The target is a winged helix-turn-helix domain-containing protein from Eubacteriales. The site spans helices, strands and loops, and is rich in arginine.

Target sequence: MDSDNGKRLTPSEQALWDTLCDNRGKAVPRGQLLAVVGYPAGINTRTLDVHIQHLRRKMGQEARIETVFRIGYRLAV

The binder is an antibody Fv that starts as: VH: EVQLVESGGGLVQPGGSLRLSCAASGFQFDDSHMNWVRQAPGKGLEWVGQILTRDPSYTTHYAESVKGRFTISRDDSKNSLYLQMNSLKTEDTAVYYCARQAMQFEPMDYWGQGTTVTVSS VL: DIVMTQTPLSLSVTPGQPASISCKSSQSLVDSYGVTQLNWVLQKPGQSPQRLIYEVSNRDSGVPDRFSGSGSGTDFTLKISRVEAEDVGVYYCMQDSRTVTFGQGTKLEIK

Predicted starting complex, target first:
């Protein structure tokens, strides 16, 4: 795992990162990402976006976690 | 405290151009999607368009009524959002608001005070 | 193209009495994830719009409990249990499941 500043990922951040890596180049829908961190589909929560913001900051610019608007997130190839 | 301040409104003739600015402060501007919404005199709200963050590449989306004539851009180093309006029509007369969308799955959460554009002969 | 239709377009209410505003969408607002993308925005006289309720029923920070949202599919309601003078303004329902469209607005006045 590459981290620009050496900060540890939380268990949720690690699970999200692993899921994005496993699907590199493909959009991962919000529901799938929320399920990875323990939330059922259809639950109203901003938790995913906050986790992704933190993950982006910890992993730095070269990680390239892309927003797929109103769908989910994608780790660029 | 979140602040959004629009500027650049004014009087312009049909067919003319105008560039609006929105200065942002009090939050991490480069993490937020940004929108423009307008309101014609005595009328309701109408979404104009949006610009996403740098990831993937400042993607923009526009309402059909302005597509091809308006361009949204941003400068994250200046915490600024822009609306370039070309080929203006009288129906573009409105107060123009910038609005922050902090999370992609939530609606706009903060709005500026607006700047007035009048398109008239 | 999703059309949002509000009723009534104008409402005059005695202070302390309830108010109810209906919003109907031309299409389901439930996204593929199961979240309903219906929101309420308030514009008080002489002010900018402000977010009131998001995703049908979630009150924004600082919004009093007397405001509540409900509904599903294509039919939604905003209720104010006891209208106060500071509640005057224009209420818009708004969908953002694809592009963004607003209802026509409902003007709330105190009688």
């Amino acid at each position: 795992m590459d981290s620009d500043n050496g900060k540890r990922l939380t268990p949720s951040e690690q699970a999200l990162w692993d899921t994005l890596c496993d699907n590199r180049g493909k959009a991962v829908p919000r529901g799938q990402l929320l399920a990875v961190v323990g939330y059922p589909a259809g639950i109203n929560t901003r938790t995913l976006d906050v986790h992704i913001q933190h993950l982006r900051r910890k992993m730095g610019q070269e990680a390239r976690i892309e927003t797929v608007f109103r769908i989910g997130y994608r780790l660029a190839v | 405290e979140v602040q959004l301040v629009e500027s650049g409104g004014g009087l312009v003739q049909p067919g003319g151009s105008l560039r609006l600015s929105c200065a942002a402060s009090g939050f991490q501007f480069d993490d937020s999607h940004m929108n423009w919404v307008r309101q014609a005199p005595g009328k309701g709200l109408e979404w104009v368009g949006q610009i996403l963050t740098r990831d993937p590449s400042y993607t923009t989306h526009y309402a059909e009524s302005v597509k091809g004539r308006f361009t949204i851009s941003r400068d994250d180093s200046k915490n600024s959002l822009y609306l370039q309006m070309n080929s203006l029509k009288t129906e573009d007369t409105a107060v123009y608001y910038c609005a922050r969308q902090a999370m992609q799955f939530e609606p706009m959460d903060y709005w500026g005070q607006g700047t007035t554009v009048t398109v008239s002969s | 193209d999703i059309v949002m239709t509000q009723t009534p377009l104008s409402l005059s209410v005695t202070p302390g009495q309830p108010a109810s505003i209906s919003c109907k969408s031309s299409q389901s607002l439930v996204d593929s994830y199961g979240v309903t993308q219906l929101n309420w925005v308030l514009q008080k006289p002489g002010q900018s719009p402000q977010r009131l309720i998001y995703e049908v029923s979630n009150r924004d920070s600082g919004v009093p409990d007397r405001f509540s949202g409900s509904g599903s599919g294509t039919d939604f309601t905003l209720k104010i249990s006891r209208v106060e003078a500071e509640d005057v303004g224009v209420y818009y329902c708004m969908q953002d499941s694809r592009t963004v469209t607003f209802g026509q607005g409902t003007k709330l006045e105190i009688k």

Binder residues carry H: for the heavy chain or L: for the light, target residues have no prefix, and numbering is sequential along each chain. The structures and the effect of each mutation are inferred from computer predictions, not measured. Each variant is built on, and compared with, the best design so far, called the reference.

What happens with L:V35R, at a CDR-L1 valine that only grazes Arg30 and Gly42?

Prediction: The variant comes out behind, so the starting design remains the reference. No reliable pose emerges to explain why, though a positive charge near Arg30 may be unhelpful.

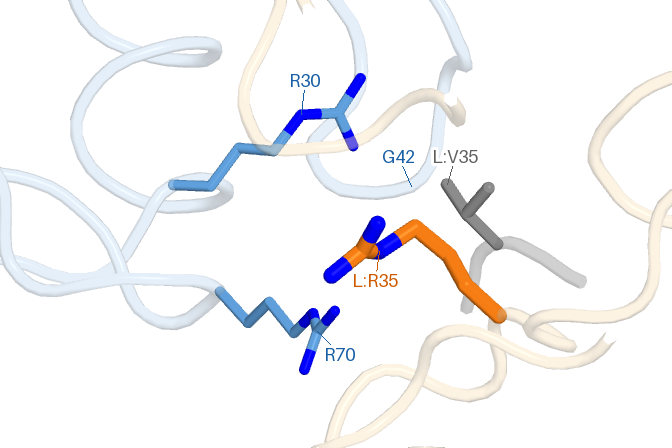
L:V35R near Arg30, Gly42 and Arg70, with the old side chain gray, the new one orange and target residues blue. These views use one predicted model apiece and draw its polar contacts as dashes; the text follows the consensus of the predictions, so the two can differ.

What about H:F105W + L:Y33F? H:Phe105, in CDR-H3, lies against Arg30, Arg70 and Ile71, with a backbone hydrogen bond to Arg70. L:Tyr33, in CDR-L1, touches Arg30, Gly31 and Leu34.

Prediction: The pair is computed to be favorable and becomes the reference. The tryptophan loses the hydrogen bond but extends its packing to Gly72, while L:Phe33 keeps only Arg30. Elsewhere, H:Arg54 gains a hydrogen bond to Gln61. The larger ring may fill the site better, but the two mutations are not separated here.

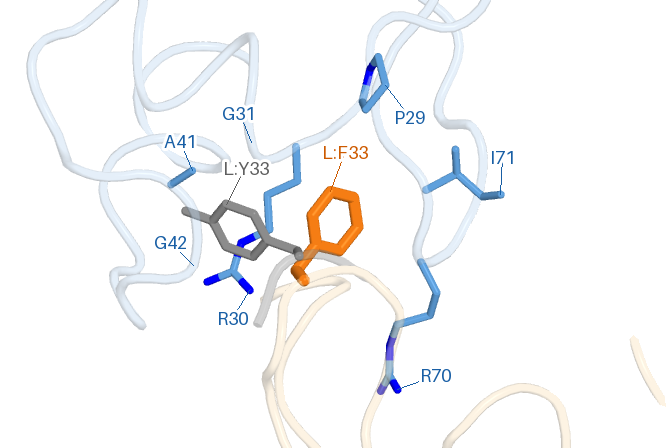
L:Y33F, with target residues including Pro29, Arg30 and Gly31.

How does L:V35R fare on this reference, where the valine still brushes Arg30 and Gly42?

Prediction: The modelled interaction is about the same, and valine stays. The arginine sits near the like charge of Arg30 and appears to find no useful partner.

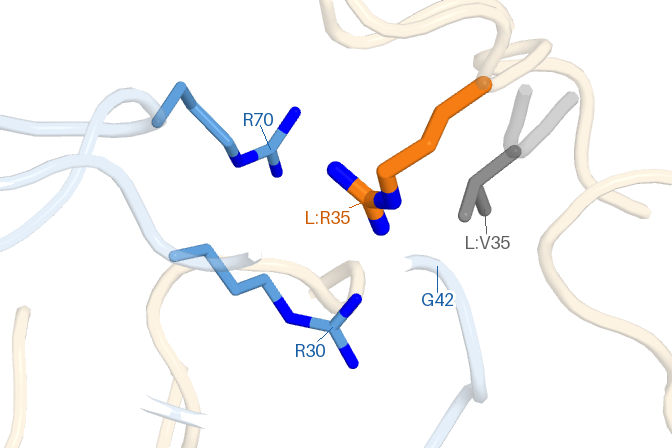
L:V35R beside Arg30, Gly42 and Arg70.

L:Phe33 rests against Arg30. What does L:F33L do?

Prediction: It comes out level, leaving the reference unchanged. Leucine also rests against Arg30, which suggests that this contact needs no aromatic ring.

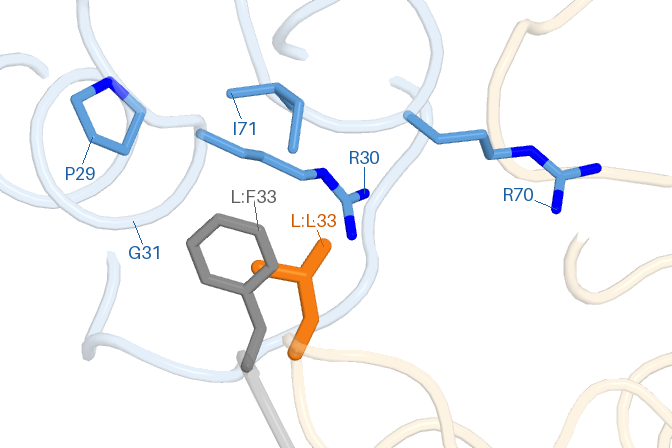
L:F33L with Pro29, Arg30, Gly31, Arg70 and Ile71.

L:Gln37, in CDR-L1, hydrogen-bonds to Arg70 in a target loop. What follows from L:Q37Y?

Prediction: The modelled interaction gets much stronger, and the mutation is carried forward. Tyrosine packs against Arg70 in place of the hydrogen bond, while L:Phe33 leaves Arg30. An aromatic ring offers arginine a broad surface and possibly a cation-pi interaction, a likely source of the gain.

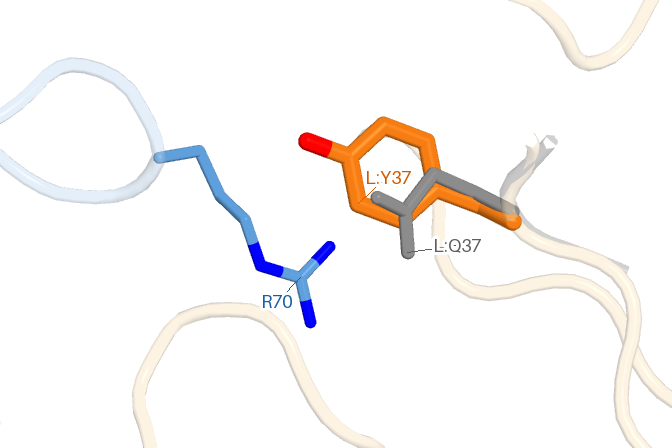
L:Q37Y next to Arg70.

L:Asp96, in CDR-L3, holds the same Arg70 by a salt bridge and a backbone hydrogen bond. Where does L:D96G land?

Prediction: Far behind, so the aspartate is kept. Glycine preserves the backbone bond but cannot form the salt bridge, which points to the charge pair as important. Added loop flexibility may also cost something.

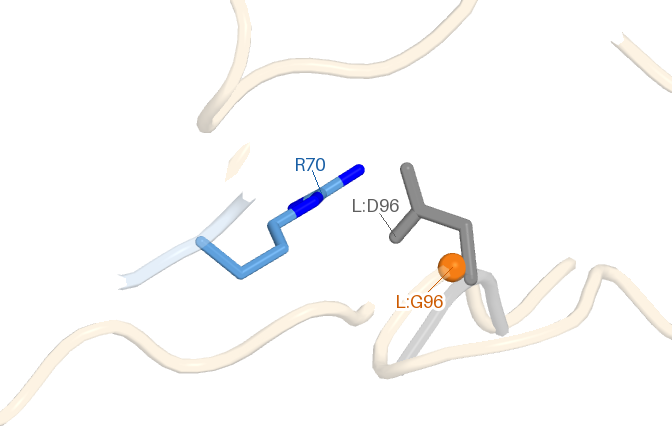
L:D96G next to Arg70.

What of L:Y37H + L:Y54R? The first tyrosine lies against Arg70, and the second, in the framework, just reaches Arg46.

Prediction: This combination is computed to be unfavorable and is set aside. Histidine still meets Arg70 and L:Phe33 regains Arg30, but L:Arg54 brings a positive charge close to Arg46. The smaller ring, the repulsion or both could be responsible.

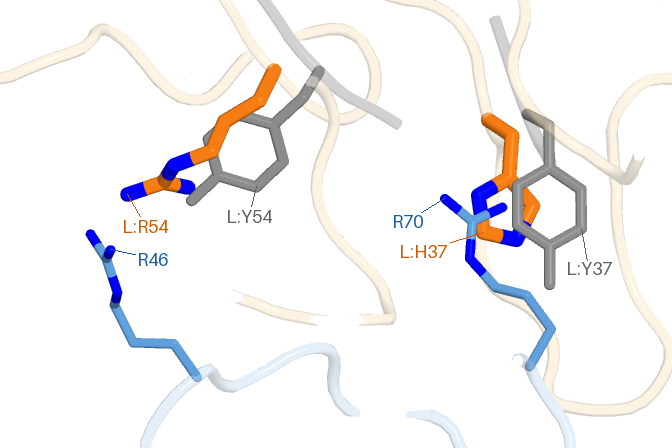
L:Y37H + L:Y54R with Arg46 and Arg70.

H:His33, in CDR-H1, contacts Thr67 and Phe69, while H:Trp105 now lies among Arg30, Leu48, Asp49 and the stretch from Arg70 to Tyr73. How does H:H33W + H:W105Y compare?

Prediction: It falls far behind the reference and yields no dependable pose. Crowding at H:33 and poorer filling at H:105 are both plausible, but there are no contacts to decide between them.

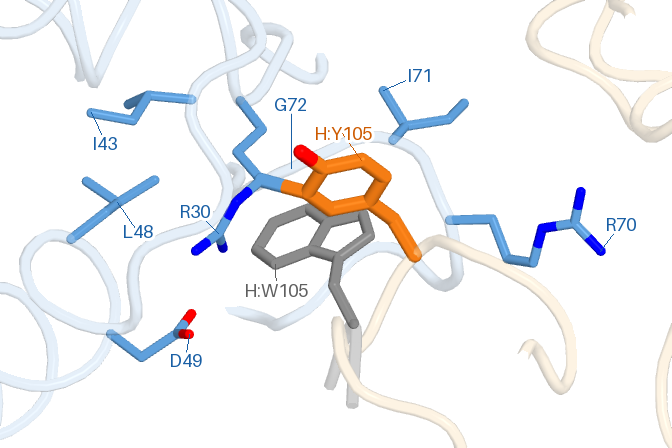
H:W105Y amid target residues including Arg30, Leu48, Asp49 and Arg70.

What results from H:D30L + H:L52N? H:Asp30, in CDR-H1, forms a salt bridge with Arg57, and H:Leu52, in CDR-H2, leans on Phe69.

Prediction: The modelled interaction gets much weaker, and neither mutation is kept. H:Leu30 has no lasting target contact, H:Asn52 hardly reaches Phe69, and H:Gln50 loses that ring too. A charge pair and nonpolar packing disappear together, so either loss may matter.

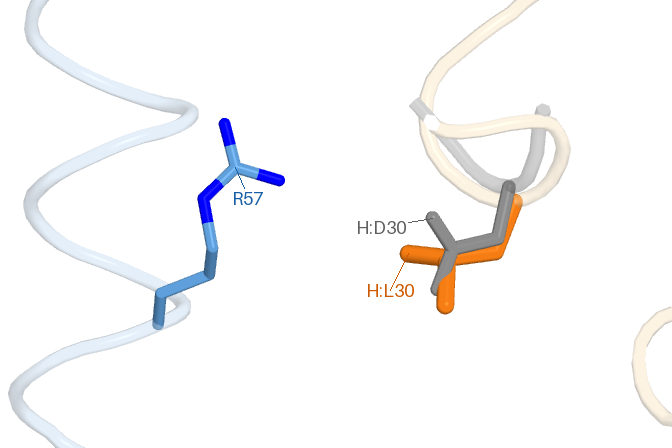
H:D30L with Arg57.

And H:L52E alone, replacing that leucine on Phe69?

Prediction: It is computed to be strongly unfavorable, so leucine stays. Glutamate still contacts Phe69, but H:Gln104 loses hydrogen bonds to Asp49 and Gly72. A carboxylate is probably a poor neighbor for the nonpolar ring, and the disturbance seems to spread to CDR-H3.

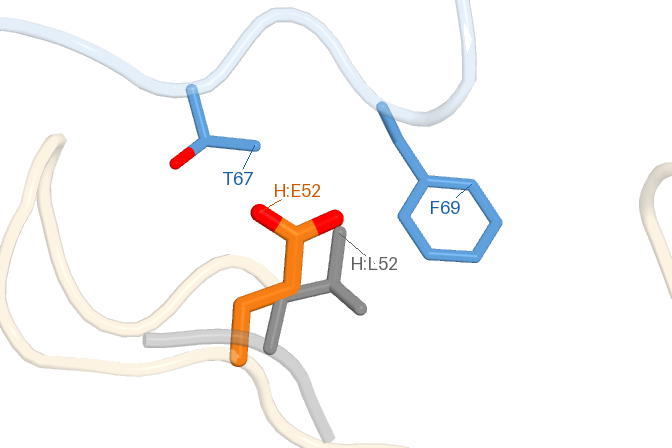
H:L52E beside Thr67 and Phe69.

H:Met103, in CDR-H3, sits against Asp49 and Val50. What is the effect of H:M103G?

Prediction: The variant comes out ahead and is the new reference. Glycine only skims Arg46 and Asp49, but H:Ala102 and H:Glu106 now pack against Arg46, and H:Gln104 against Thr67. An approach between the like charges of L:Arg51 and Arg46 disappears, as does the contact of H:His33 with Phe69. Removing the side chain probably lets the neighboring residues settle closer to the target.

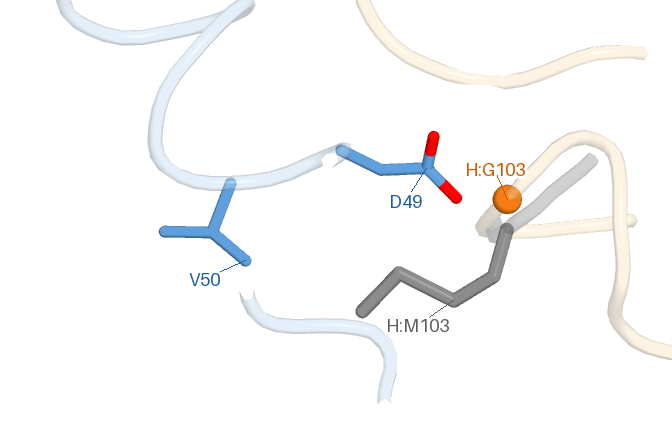
H:M103G with Asp49 and Val50.

What happens with H:W105F + H:M108F? The tryptophan touches Arg30, Leu48, Asp49, Arg70, Gly72 and Tyr73, whereas H:Met108, further along CDR-H3, has no consistent target contact.

Prediction: The modelled interaction becomes much weaker, and the reference stands. H:Phe105 reaches only Arg30, Thr45 and Arg70, H:Phe108 makes no steady contact, and H:Ala102 leaves Arg46. Loss of the broad tryptophan surface is a likely cause, although the mutation at H:108 could also disturb the antibody internally.

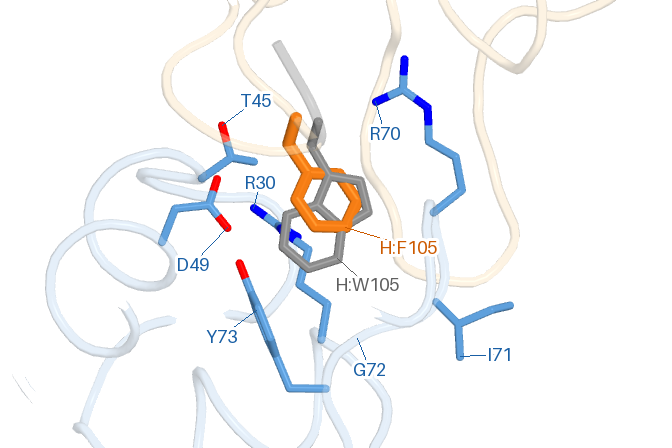
H:W105F among target residues including Arg30, Thr45, Asp49, Arg70 and Tyr73.

In the present reference, L:Val35 has only a glancing contact with Arg30. What does L:V35R do here?

Prediction: There is little computed change, and the mutation is not adopted. Arginine now packs against Arg30 despite their like charges, while H:Ala102 loses Arg46. Any benefit from the packing may be cancelled by repulsion.

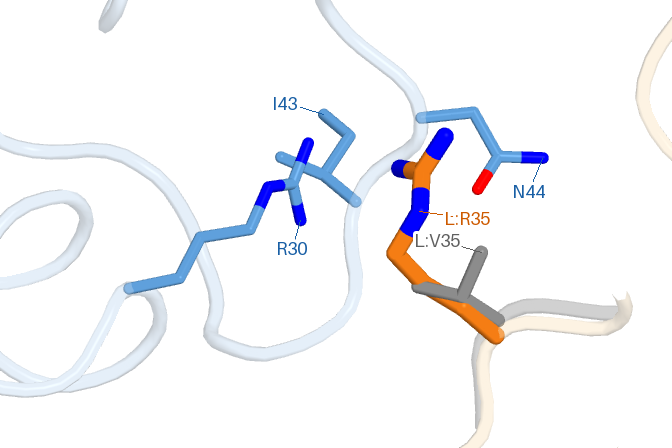
L:V35R with Arg30, Ile43 and Asn44.

L:Phe33 now rests on Pro29. What comes of restoring the starting residue with L:F33Y?

Prediction: The two come out about even, and phenylalanine stays. Tyrosine also rests on Pro29, though H:Ala102 loses Arg46 and L:Ser97 loses a backbone hydrogen bond to Arg70. The hydroxyl seems to matter little, indirectly suggesting that tryptophan supplies the gain in H:F105W + L:Y33F.

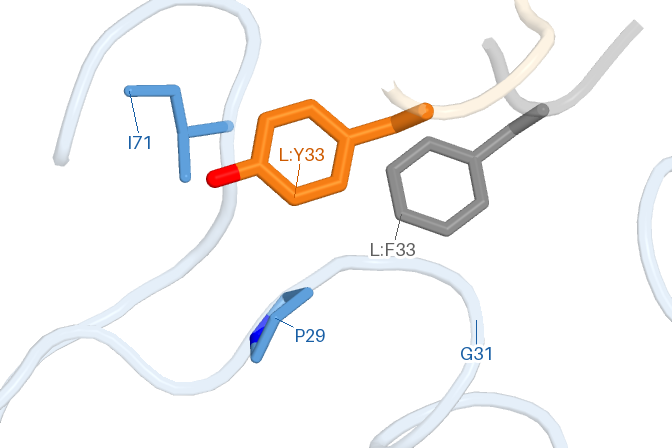
L:F33Y with Pro29, Gly31 and Ile71.

How about H:G103N + L:Y54F? The glycine lightly touches Arg46 and Asp49, and the framework tyrosine now grazes Asn44.

Prediction: The pair is computed to be highly unfavorable and is dropped. With no trustworthy pose, the cause is uncertain. A side chain at H:103 may obstruct the fit that glycine allows, but the lost hydroxyl at L:54 cannot be ruled out.

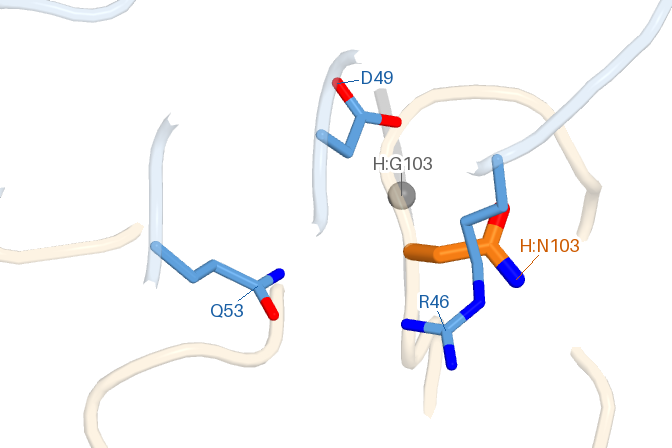
H:G103N laid onto the reference pose, with Arg46, Asp49 and Gln53.

H:Thr53, in CDR-H2, makes slight contact with Arg56 and Thr67. Where does H:T53Y rank?

Prediction: It comes out far behind, and threonine is retained. Tyrosine touches the same residues just as lightly, but H:Arg54 loses its packing with Gln61, and H:Asp55 loses both its contact with Glu66 and its backbone hydrogen bond to Thr67. The bulky ring probably shifts the loop away from the target strand.

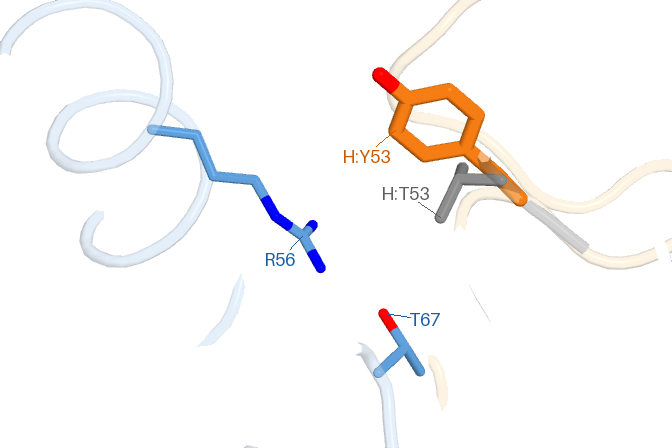
H:T53Y beside Arg56 and Thr67.

What does H:Q101F do, at a CDR-H3 glutamine that only just meets Phe69 and Arg70?

Prediction: The modelled interaction gets much weaker, so glutamine remains. The variant cannot be placed reliably, leaving no contacts to explain the result. There may simply be too little room for a rigid ring.

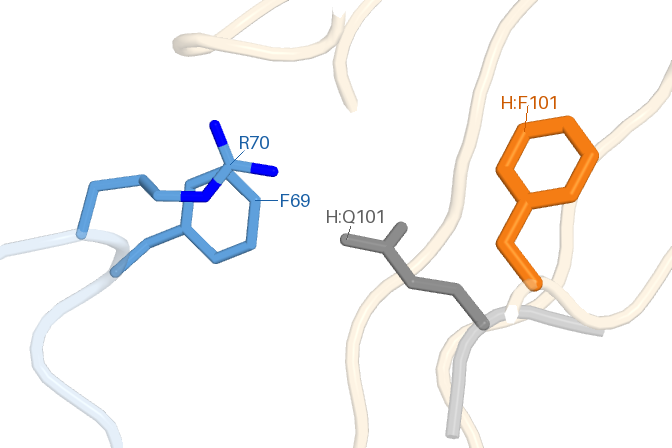
H:Q101F laid onto the reference pose, with Phe69 and Arg70.

What about H:L52I + H:Q101D, which changes the leucine lying on Phe69 along with that glutamine at the edge of Phe69 and Arg70?

Prediction: This variant is far behind and is not kept. Its pose is too uncertain to interpret. Isoleucine branches nearer the backbone than leucine, and aspartate is shorter than glutamine and charged, so either could upset the fit around Phe69.

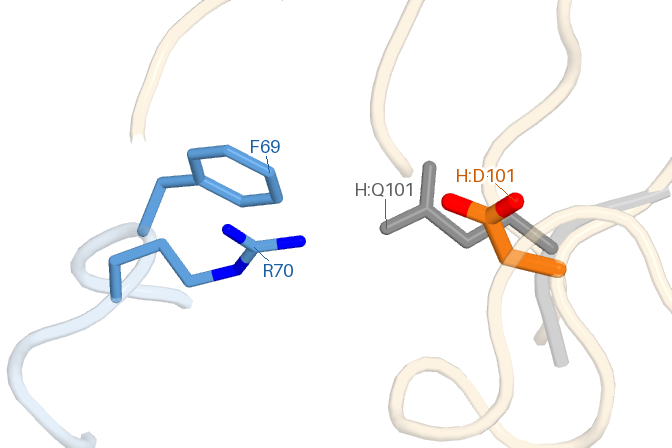
H:Q101D laid onto the reference pose, with Phe69 and Arg70.

The best design of the series carries H:M103G + H:F105W + L:Y33F + L:Q37Y. It comes out far ahead of the start in the prediction, with a confidently modelled interface.

Its sequence: VH: EVQLVESGGGLVQPGGSLRLSCAASGFQFDDSHMNWVRQAPGKGLEWVGQILTRDPSYTTHYAESVKGRFTISRDDSKNSLYLQMNSLKTEDTAVYYCARQAGQWEPMDYWGQGTTVTVSS VL: DIVMTQTPLSLSVTPGQPASISCKSSQSLVDSFGVTYLNWVLQKPGQSPQRLIYEVSNRDSGVPDRFSGSGSGTDFTLKISRVEAEDVGVYYCMQDSRTVTFGQGTKLEIK

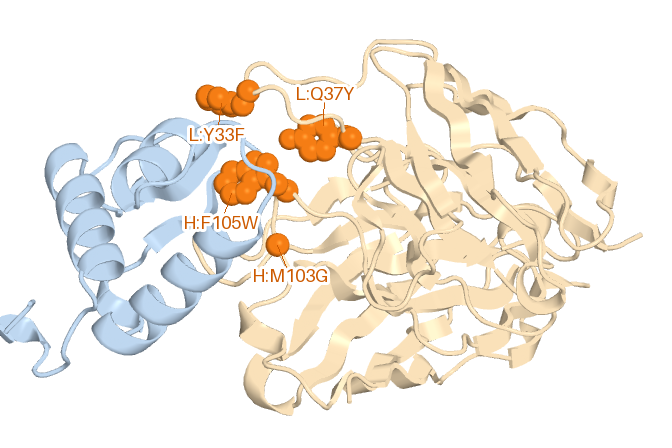
The whole final complex, with the target pale blue, the binder pale orange and the side chains that differ from the start as orange spheres.

So what does this target want from a binder? The predictions favor meeting Arg70 with both an aromatic ring and an acid, L:Tyr37 and L:Asp96, each supported by a single-mutation variant. In CDR-H3 they favor glycine at H:103 and a broad tryptophan at H:105, though the latter is only ever changed alongside another residue. Between them, H:Gln104 hydrogen-bonds to Asp49, Arg70 and Gly72.

Around Phe69, the predictions favor nonpolar leucine at H:52 and glutamine at H:101, while a small threonine at H:53 appears to let H:Asp55 pair with the backbone of Thr67. Acids also meet the outlying arginines, H:Asp30 and H:Asp31 at Arg57 and H:Glu106 at Arg46, although no variant isolates their contributions. L:33 is tolerant, with leucine and tyrosine each matching phenylalanine.

The predictions argue against removing the acid at L:96, placing an acid at H:52, or putting bulky rings at H:53 or H:101. Added positive charge beside Arg30 or Arg46 brings no computed gain in any variant that carries it.